The target is a sporulation protein from Avibacterium, possibly a single domain of it: MTKDSLGKFKLSNANANSKLPVVGNVTEYGDIKVNGIITVSKAKYPETATHINDAINKGHPNILTIDRKGAAKRRREALSNIPAKKGFDRDEYPPAMFAEGGKNSSIRYISPSDNRGAGSCIGIQCRKFNDGDKIKIEIRE

The starting binder is an antibody Fv: VH: EVQLVESGGGLVQPGGSLRLSCAASGFTFSDESFHWVRQAPGKGLEWVARIFPFNLKTRYADSVKGRFTISADTSKNTAYLQMNSLRAEDTAVYYCSRDDSLLGPGLAVWGQGTLVTVSS VL: DIQMTQSPSSLSASVGDRVTITCRASQDIFLNLAWYQQKPGKAPKLLIYSASRLYSGVPSRFSGSRSGTDFTLTISSLQPEDFATYYCQQSSSLPLTFGQGTKVEIK

In silico complex, binder last:
């Protein structure tokens, strides 16, 4: 990514649908503008970080849209068919506070301390963004 | 009980083709990935390919890329491995396996394997 | 590709012994490590997932641990049914890669 694209990404392979021009070595036709980057420490939150990485490797998005007002519904939809397990939380990726979450989220049983710590960390980093803003999530040390 | 059953193995000449099937029962396709893992006689385990049935995204080991194609038919709960341009070094027991996204890293379910022999 | 170096390649032990098998990753794979048991003519069975979590139905004498890029499978008190070949496997990145295996034999 170039400096001029900080906060702004281009990603055009979404569709090759066709009408887009073909140029250069940068990710062609992928133009995803982000308002910021948030991080999850794999040293502090190893289970959440592992889940995020696995989900992204399977094709879940790493650029997410904040939508707090839809969060409760998406959480209910994501967890509706996944039983609670004693001693664990049901971690969601993408998290329900993002429009990309919900019924198609990846679900994993992780320890409550990891889940709740990572969730708080994500929430704090997202405070400066409005609903509709796009963020990129990254795993950091 | 979740089960995976492989079929389609057999004896084939070099350059030939074979299609393996992996029928899943006791569970429907969901967020879990399906993998093919092979084991040459007397040797260790080698990952071959993965498909994620949710989006059909596929990935291959370099040793098979361009010759093998993994696919899935979710309506039949079945994954496939089409093997073309077979070579003697492809001789192995082929296992189908599945991860469990709820648990974490690890191939939780394995079939019993199907033998593929590539020999003149 | 991430290489998994497993040691020892074989060992002999008696029932009741504590057995330790080590696996080293060529780069950081954090918790993306599993352990499998395989008996002759059978498919591998998952023992440990996420480096240290015991898979359902696996006896508590099995445990896994991590120190940096070094991973250890421990059998606290070897039982007759534990004589088998054991493999580690990383899933941090594709291709998935396995250690070469450790054969545990009766002494």
């Amino acid at each position: 990514m170039t400096k001029d694209s900080l906060g702004k990404f281009k990603l055009s392979n979404a569709n090759a649908n066709s009408k887009l021009p073909v140029v250069g070595n940068v990710t062609e036709y992928g133009d995803i503008k982000v308002n910021g980057i948030i991080t999850v420490s794999k040293a502090k939150y190893p289970e959440t970080a592992t889940h995020i990485n696995d989900a992204i490797n399977k094709g879940h998005p790493n650029i997410l849209t904040i939508d707090r007002k839809g969060a409760a519904k998406r959480r209910r939809e994501a967890l509706s068919n996944i039983p609670a397990k004693k001693g664990f939380d049901r971690d969601e990726y993408p998290p329900a506070m993002f429009a990309e979450g919900g019924k198609n989220s990846s679900i994993r049983y992780i320890s409550p301390s990891d889940n709740r710590g990572a969730g708080s960390c994500i929430g704090i980093q997202c405070r400066k963004f409005n609903d509709g803003d796009k963020i990129k999530i990254e795993i950091r040390e | 009980e979740v089960q995976l059953v492989e079929s389609g193995g057999g004896l084939v000449q070099p350059g030939g083709s074979l299609r393996l099937s992996c029928a899943a029962s006791g569970f429907t396709f969901s967020d879990e990935s399906f993998h093919w893992v092979r084991q040459a006689p007397g040797k260790g385990l080698e990952w071959v390919a993965r498909i994620f049935p949710f989006n059909l995204k596929t990935r291959y080991a370099d040793s098979v890329k361009g010759r093998f194609t993994i696919s899935a038919d979710t309506s039949k709960n079945t994954a496939y491995l089409q093997m073309n341009s077979l070579r003697a070094e492809d001789t192995a027991v082929y296992y189908c396996s599945r991860d469990d996204s709820l648990l974490g890293p690890g191939l939780a379910v394995w079939g019993q394997g199907t033998l593929v022999t590539v020999s003149s | 590709d991430i290489q998994m170096t497993q040691s020892p390649s074989s060992l002999s032990a008696s029932v009741g012994d504590r057995v330790t098998i080590t696996c080293r990753a060529s780069q950081d794979i954090f918790l993306n490590l599993a352990w499998y048991q395989q008996k002759p003519g059978k498919a591998p069975k998952l023992l440990i997932y996420s480096a240290s979590r015991l898979y359902s139905g696996v006896p508590s004498r099995f445990s896994g641990s991590r120190s940096g890029t070094d991973f250890t499978l421990t059998i606290s008190s070897l039982q007759p049914e534990d004589f088998a070949t054991y493999y580690c496997q990383q899933s941090s990145s594709l291709p998935l890669t396995f250690g070469q295996g450790t054969k545990v034999e009766i002494k």

H: and L: mark heavy- and light-chain residues, numbered sequentially along each chain; target residues have no prefix. The site combines a helical face, from P46 to K58, with a strand carrying I107, R108 and Y109. CDR-L1 lies near P46 and K42, while CDR-H3 reaches both K58 and the strand. All structures and binding outcomes here come from prediction, not experiment.

## Mutant 1

The changes are H:S101->L and H:L102->H. The serine makes a backbone hydrogen bond with R108, and the leucine rests against I82, I107 and Y109. Predicted binding stays about the same, so the starting design is kept. Histidine preserves the packing and bonds to the I107 backbone, while H:L101 only grazes the target. Gains and losses may cancel.

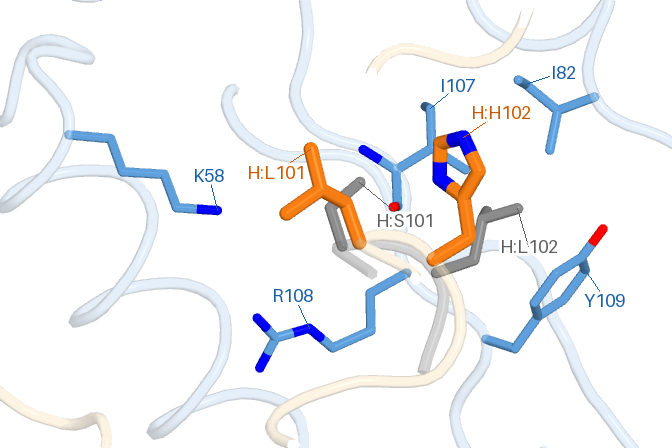
H:S101->L and H:L102->H near K58, I82 and I107 to Y109, with old side chains gray, new ones orange and target residues blue. Here and below, any dashes link polar atoms that lie close in one sampled model; the text counts only contacts that most of the models share.

## Mutant 2

Here we examine H:G104->S and L:S92->G. The glycine brushes R108, and the serine brushes N53 and N57. Modelled binding is diminished. H:S104 finds no steady partner, and the H:S101 bond to R108 and H:P105 packing on T50 disappear. A disturbed CDR-H3 is plausible, though either change could be responsible.

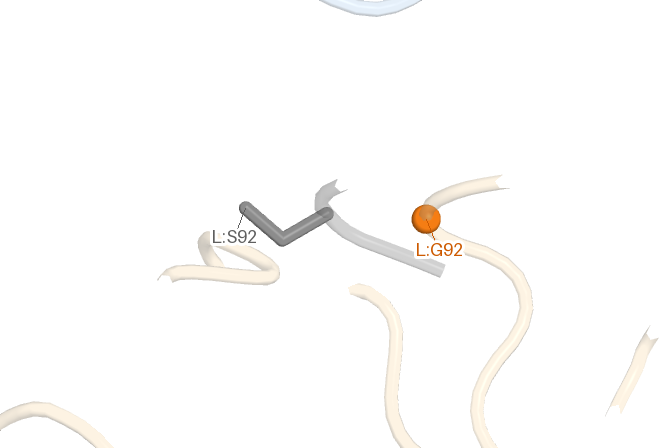
L:S92->G, with no target residue near enough to draw.

## Mutant 3

L:D28->N replaces an aspartate that pairs with K42 but sits near the like-charged E141; L:F30->L replaces a ring lying against K42 and P46. Their predicted effect is to improve binding, and both are carried forward.

L:L30 packs against K42, A49 and T50, L:L31 gains a hold on T50, and L:N32 bonds to D54. Removing the repulsion may outweigh losing the salt bridge, and leucine may fit the helix better, but their contributions cannot be separated.

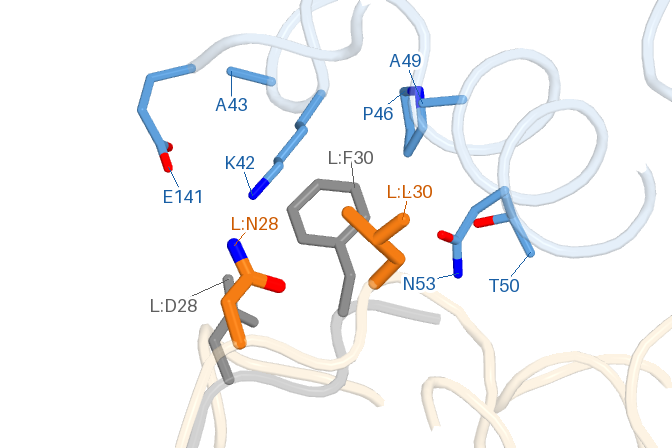
L:D28->N and L:F30->L beside K42, P46, A49, T50 and E141.

## Mutant 4

H:K57->N alters a lysine that skims I56 through G59, and L:N32->S alters the hydrogen-bond partner of D54. With these, the binder is expected to bind much as before, and neither is kept. The pose shifts, H:N57 meets K58, and the shorter L:S32 loses the D54 bond. New packing may offset that loss.

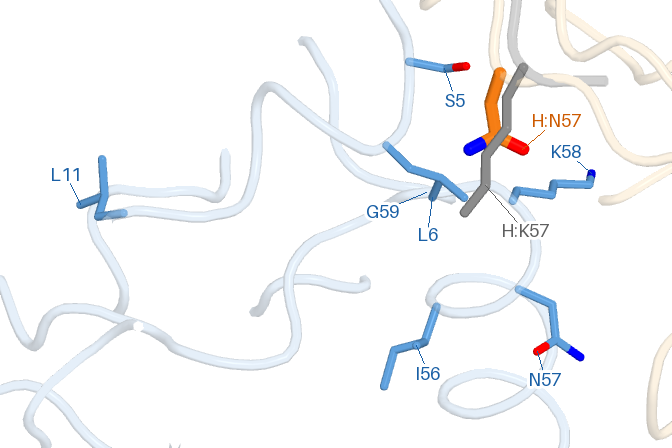
H:K57->N near L6 and I56 through G59.

## Mutant 5

H:P105->L replaces the CDR-H3 proline resting on T50. Relative to the best design so far, predicted binding deteriorates. Leucine lies against D54 in a shifted pose, and H:L102 loses its backbone hydrogen bond with Y109. Proline's rigid ring probably shapes the loop for that pairing.

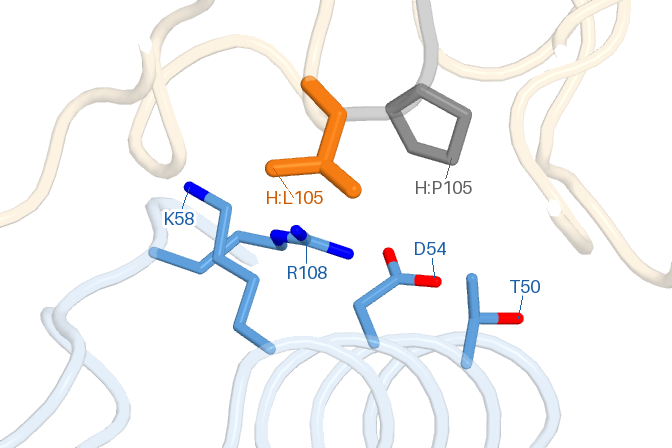
H:P105->L with T50, D54, K58 and R108.

## Mutant 6

Here H:K57->N and H:P105->L are combined, replacing the lysine loosely near I56 through G59 and the proline on T50. Computed binding is diminished. The binder moves and gains a salt bridge from H:E32 to K58, but the Y109 backbone pairing again breaks, which may matter more.

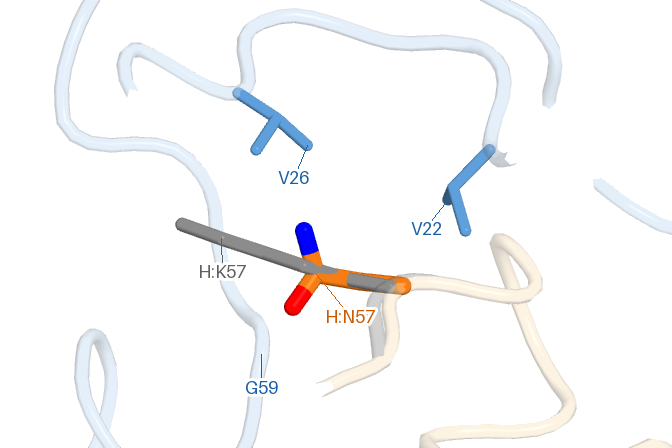
H:K57->N near V22, V26 and G59, with the old binder laid onto the new pose.

## Mutant 7

H:K57->N now stands alone, removing the lysine's light touch on I56 through G59. Its effect is to reduce predicted binding sharply. Asparagine settles on G59 in a shifted pose, and the bonds from H:N55 to K58 and H:L102 to Y109 are lost. Since mutant 4 tolerates this change, its cost seems to depend on what accompanies it and how the binder settles.

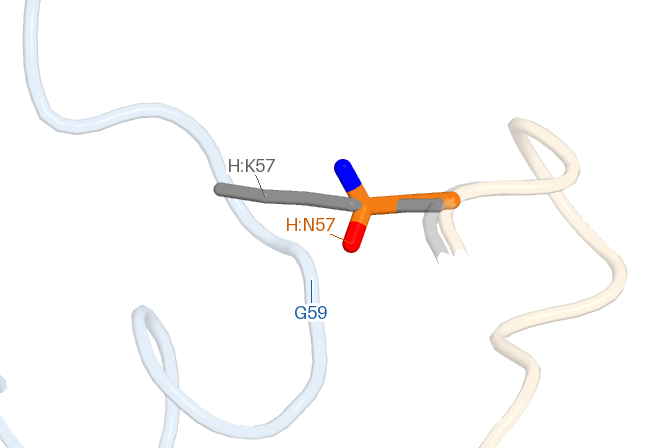
H:K57->N beside G59, with the old binder laid onto the new pose.

## Mutant 8

H:S101->G and L:S92->G remove serines that make backbone hydrogen bonds, the first with R108, the second with N53 and N57. With these, the binder is predicted to bind less tightly. The R108 and N53 bonds survive, but the N57 bond does not. Glycine's flexibility may loosen either loop.

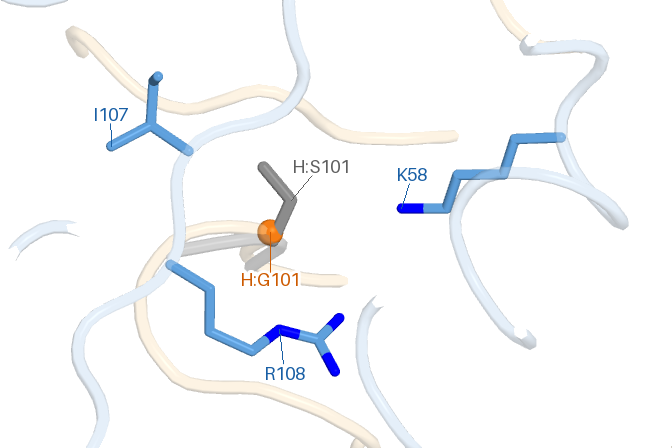
H:S101->G near K58, I107 and R108.

## Mutant 9

L:L30->M replaces the leucine against K42, A49 and T50. Relative to the best design so far, predicted binding improves, and the change is kept. Methionine retains those neighbors and adds N53, suggesting that its longer, unbranched chain follows the helix surface better.

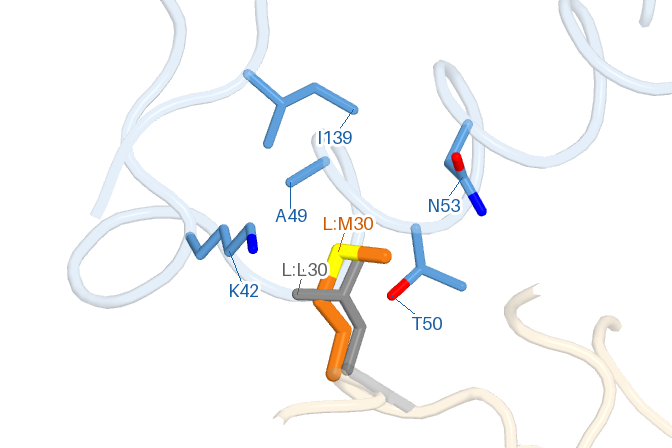
L:L30->M among K42, A49, T50, N53 and I139.

## Mutant 10

Here we examine H:G104->V and L:L31->I. The glycine grazes R108; the leucine covers P46, E47 and T50. Predicted binding is greatly diminished. No reliable pose emerges, so contacts cannot explain the loss. Both new side chains branch close to the backbone, and either might strain its loop.

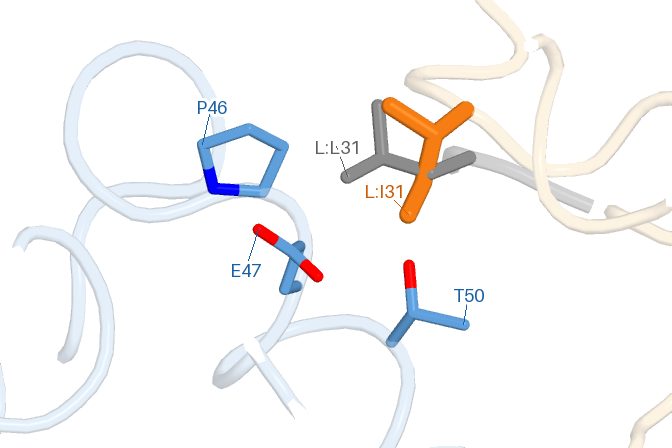
L:L31->I with P46, E47 and T50.

## Mutant 11

H:R50->K replaces an arginine bonded to the N57 backbone, and H:G104->N replaces the glycine beside R108. The computed effect is a large drop in binding, again without a trustworthy pose. Every mutant replacing H:G104 loses ground, hinting that the loop needs glycine, although each carries another change.

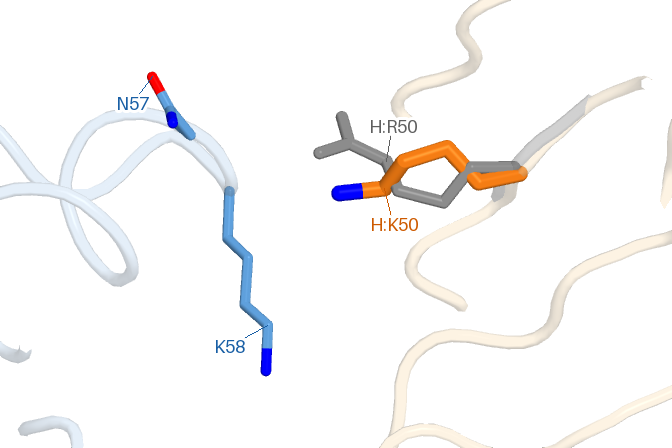
H:R50->K near N57 and K58, with the mutant laid onto the earlier pose.

## Mutant 12

L:L94->Y enlarges a CDR-L3 residue that has no steady target contact. With it, the binder is expected to bind less well. Tyrosine reaches N57, but L:N32 loses its bond to D54. The ring may be hard to accommodate in this arrangement of the light chain.

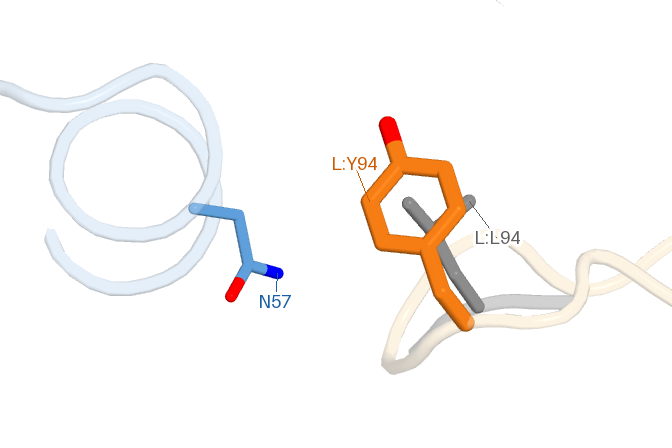
L:L94->Y beside N57.

## Mutant 13

H:P105->L again removes the proline on T50, now in the design carrying L:M30. Predicted binding deteriorates steeply. Leucine moves to D54, the pose shifts, the Y109 pairing breaks, and L:M30 leaves A49. The repeated pattern supports a structural role for proline.

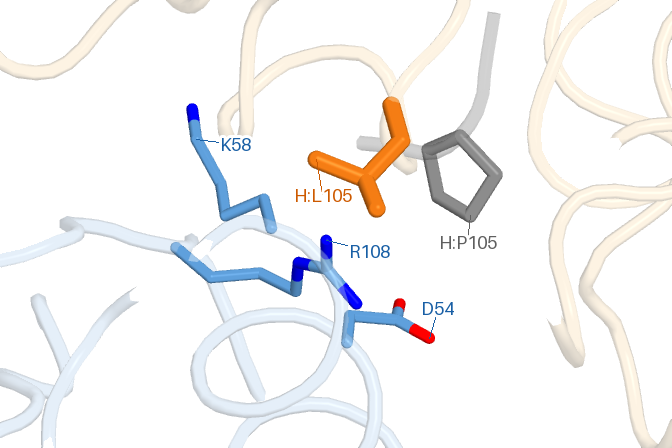
H:P105->L near D54, K58 and R108, with the old binder laid onto the new pose.

## Mutant 14

Here H:R50->K joins H:F54->S. The arginine bonds to the N57 backbone, and the phenylalanine leans on N104. Modelled binding is greatly diminished. Both contacts vanish, as does the L:N32 bond to D54. Lysine may lack the reach and hydrogen-bonding geometry of arginine, but this pair does not isolate it.

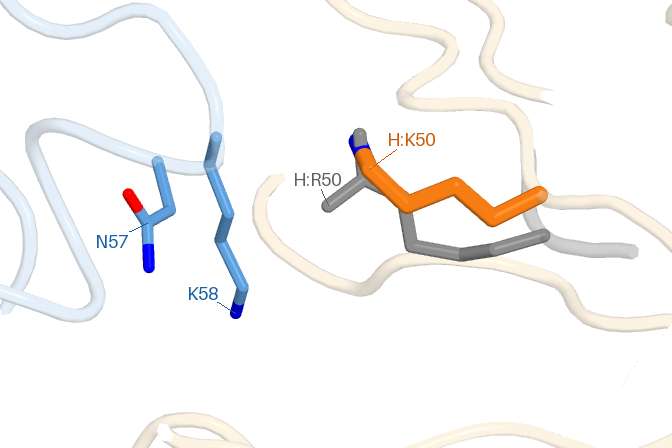
H:R50->K beside N57 and K58.

## Mutant 15

H:F54->L replaces only the ring on N104. It does essentially nothing to predicted binding and is not kept. Leucine has no stable contact, so the N104 packing looks dispensable. That points toward H:R50->K in mutant 14, though serine at H:54 could have its own cost.

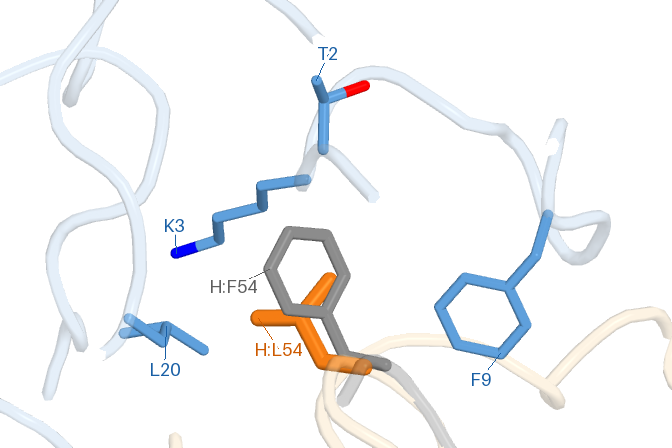
H:F54->L near T2, K3, F9 and L20, with the old binder laid onto the new pose.

## Mutant 16

L:N32->S and L:L94->Y replace the asparagine bonded to D54 and a leucine with no steady partner. With both, the binder is predicted to bind more tightly, and they are carried forward.

The pose shifts, L:Y94 lies against N57, H:K57 meets G59, and L:S32 only brushes T50 and D54. Tyrosine alone is unfavorable in mutant 12, so serine makes the difference. Both mutants lack the D54 bond; perhaps the smaller residue lets the binder settle where tyrosine is useful.

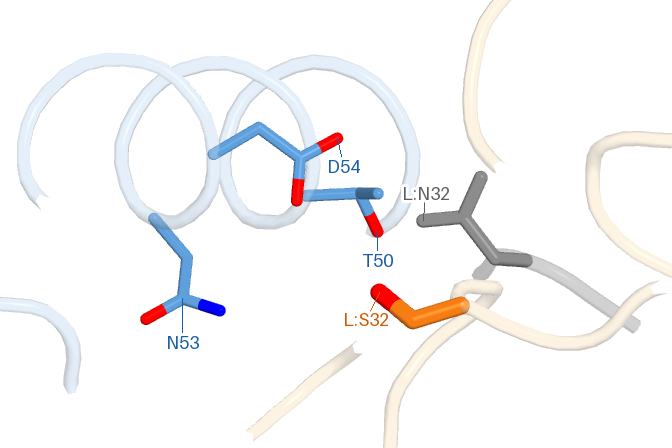
L:N32->S near T50, N53 and D54.

## Mutant 17

H:F29->P replaces a CDR-H1 ring resting on the target's L6. Relative to the best design so far, predicted binding is about unchanged, and the change is not kept. The pose shifts and proline makes no lasting contact, suggesting that the L6 packing contributes little.

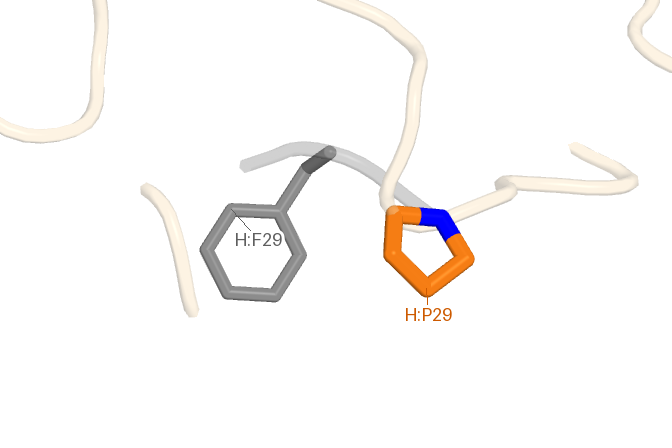
H:F29->P, with the old binder laid onto the new pose and no target residue near enough to draw.

## What the target wants

The best design overall is mutant 16, predicted to bind far better than the start, with a confidently modelled interface. It carries L:D28->N, L:F30->M, L:N32->S and L:L94->Y.

Its sequence is: VH: EVQLVESGGGLVQPGGSLRLSCAASGFTFSDESFHWVRQAPGKGLEWVARIFPFNLKTRYADSVKGRFTISADTSKNTAYLQMNSLRAEDTAVYYCSRDDSLLGPGLAVWGQGTLVTVSS VL: DIQMTQSPSSLSASVGDRVTITCRASQNIMLSLAWYQQKPGKAPKLLIYSASRLYSGVPSRFSGSRSGTDFTLTISSLQPEDFATYYCQQSSSYPLTFGQGTKVEIK

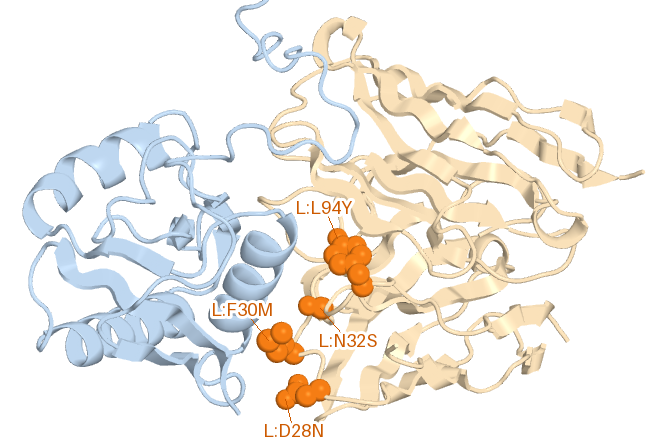
The final complex, with the target pale blue, the binder pale orange and side chains that differ from the start as orange spheres.

Along the helical face, the predictions favor flexible, nonpolar packing from L:M30, with L:L31 beside it and a neutral L:N28 bonding to E141. They favor tyrosine at L:94 against N57 when the small L:S32 accompanies it. Complementary charges persist, L:R53 with E47 and H:D99 with K58.

In the heavy chain, they favor keeping H:R50, H:F52, H:N55 and H:K57 around the target's N57 to G59. At the strand, H:102 can be leucine or apparently histidine, covering I82, I107 and Y109 while its backbone pairs with Y109. The rings at H:29 and H:54 appear replaceable. The predictions argue against leucine at H:105 and, less certainly because the changes come in pairs, against lysine at H:50, glycine at L:92 or a side chain at H:104.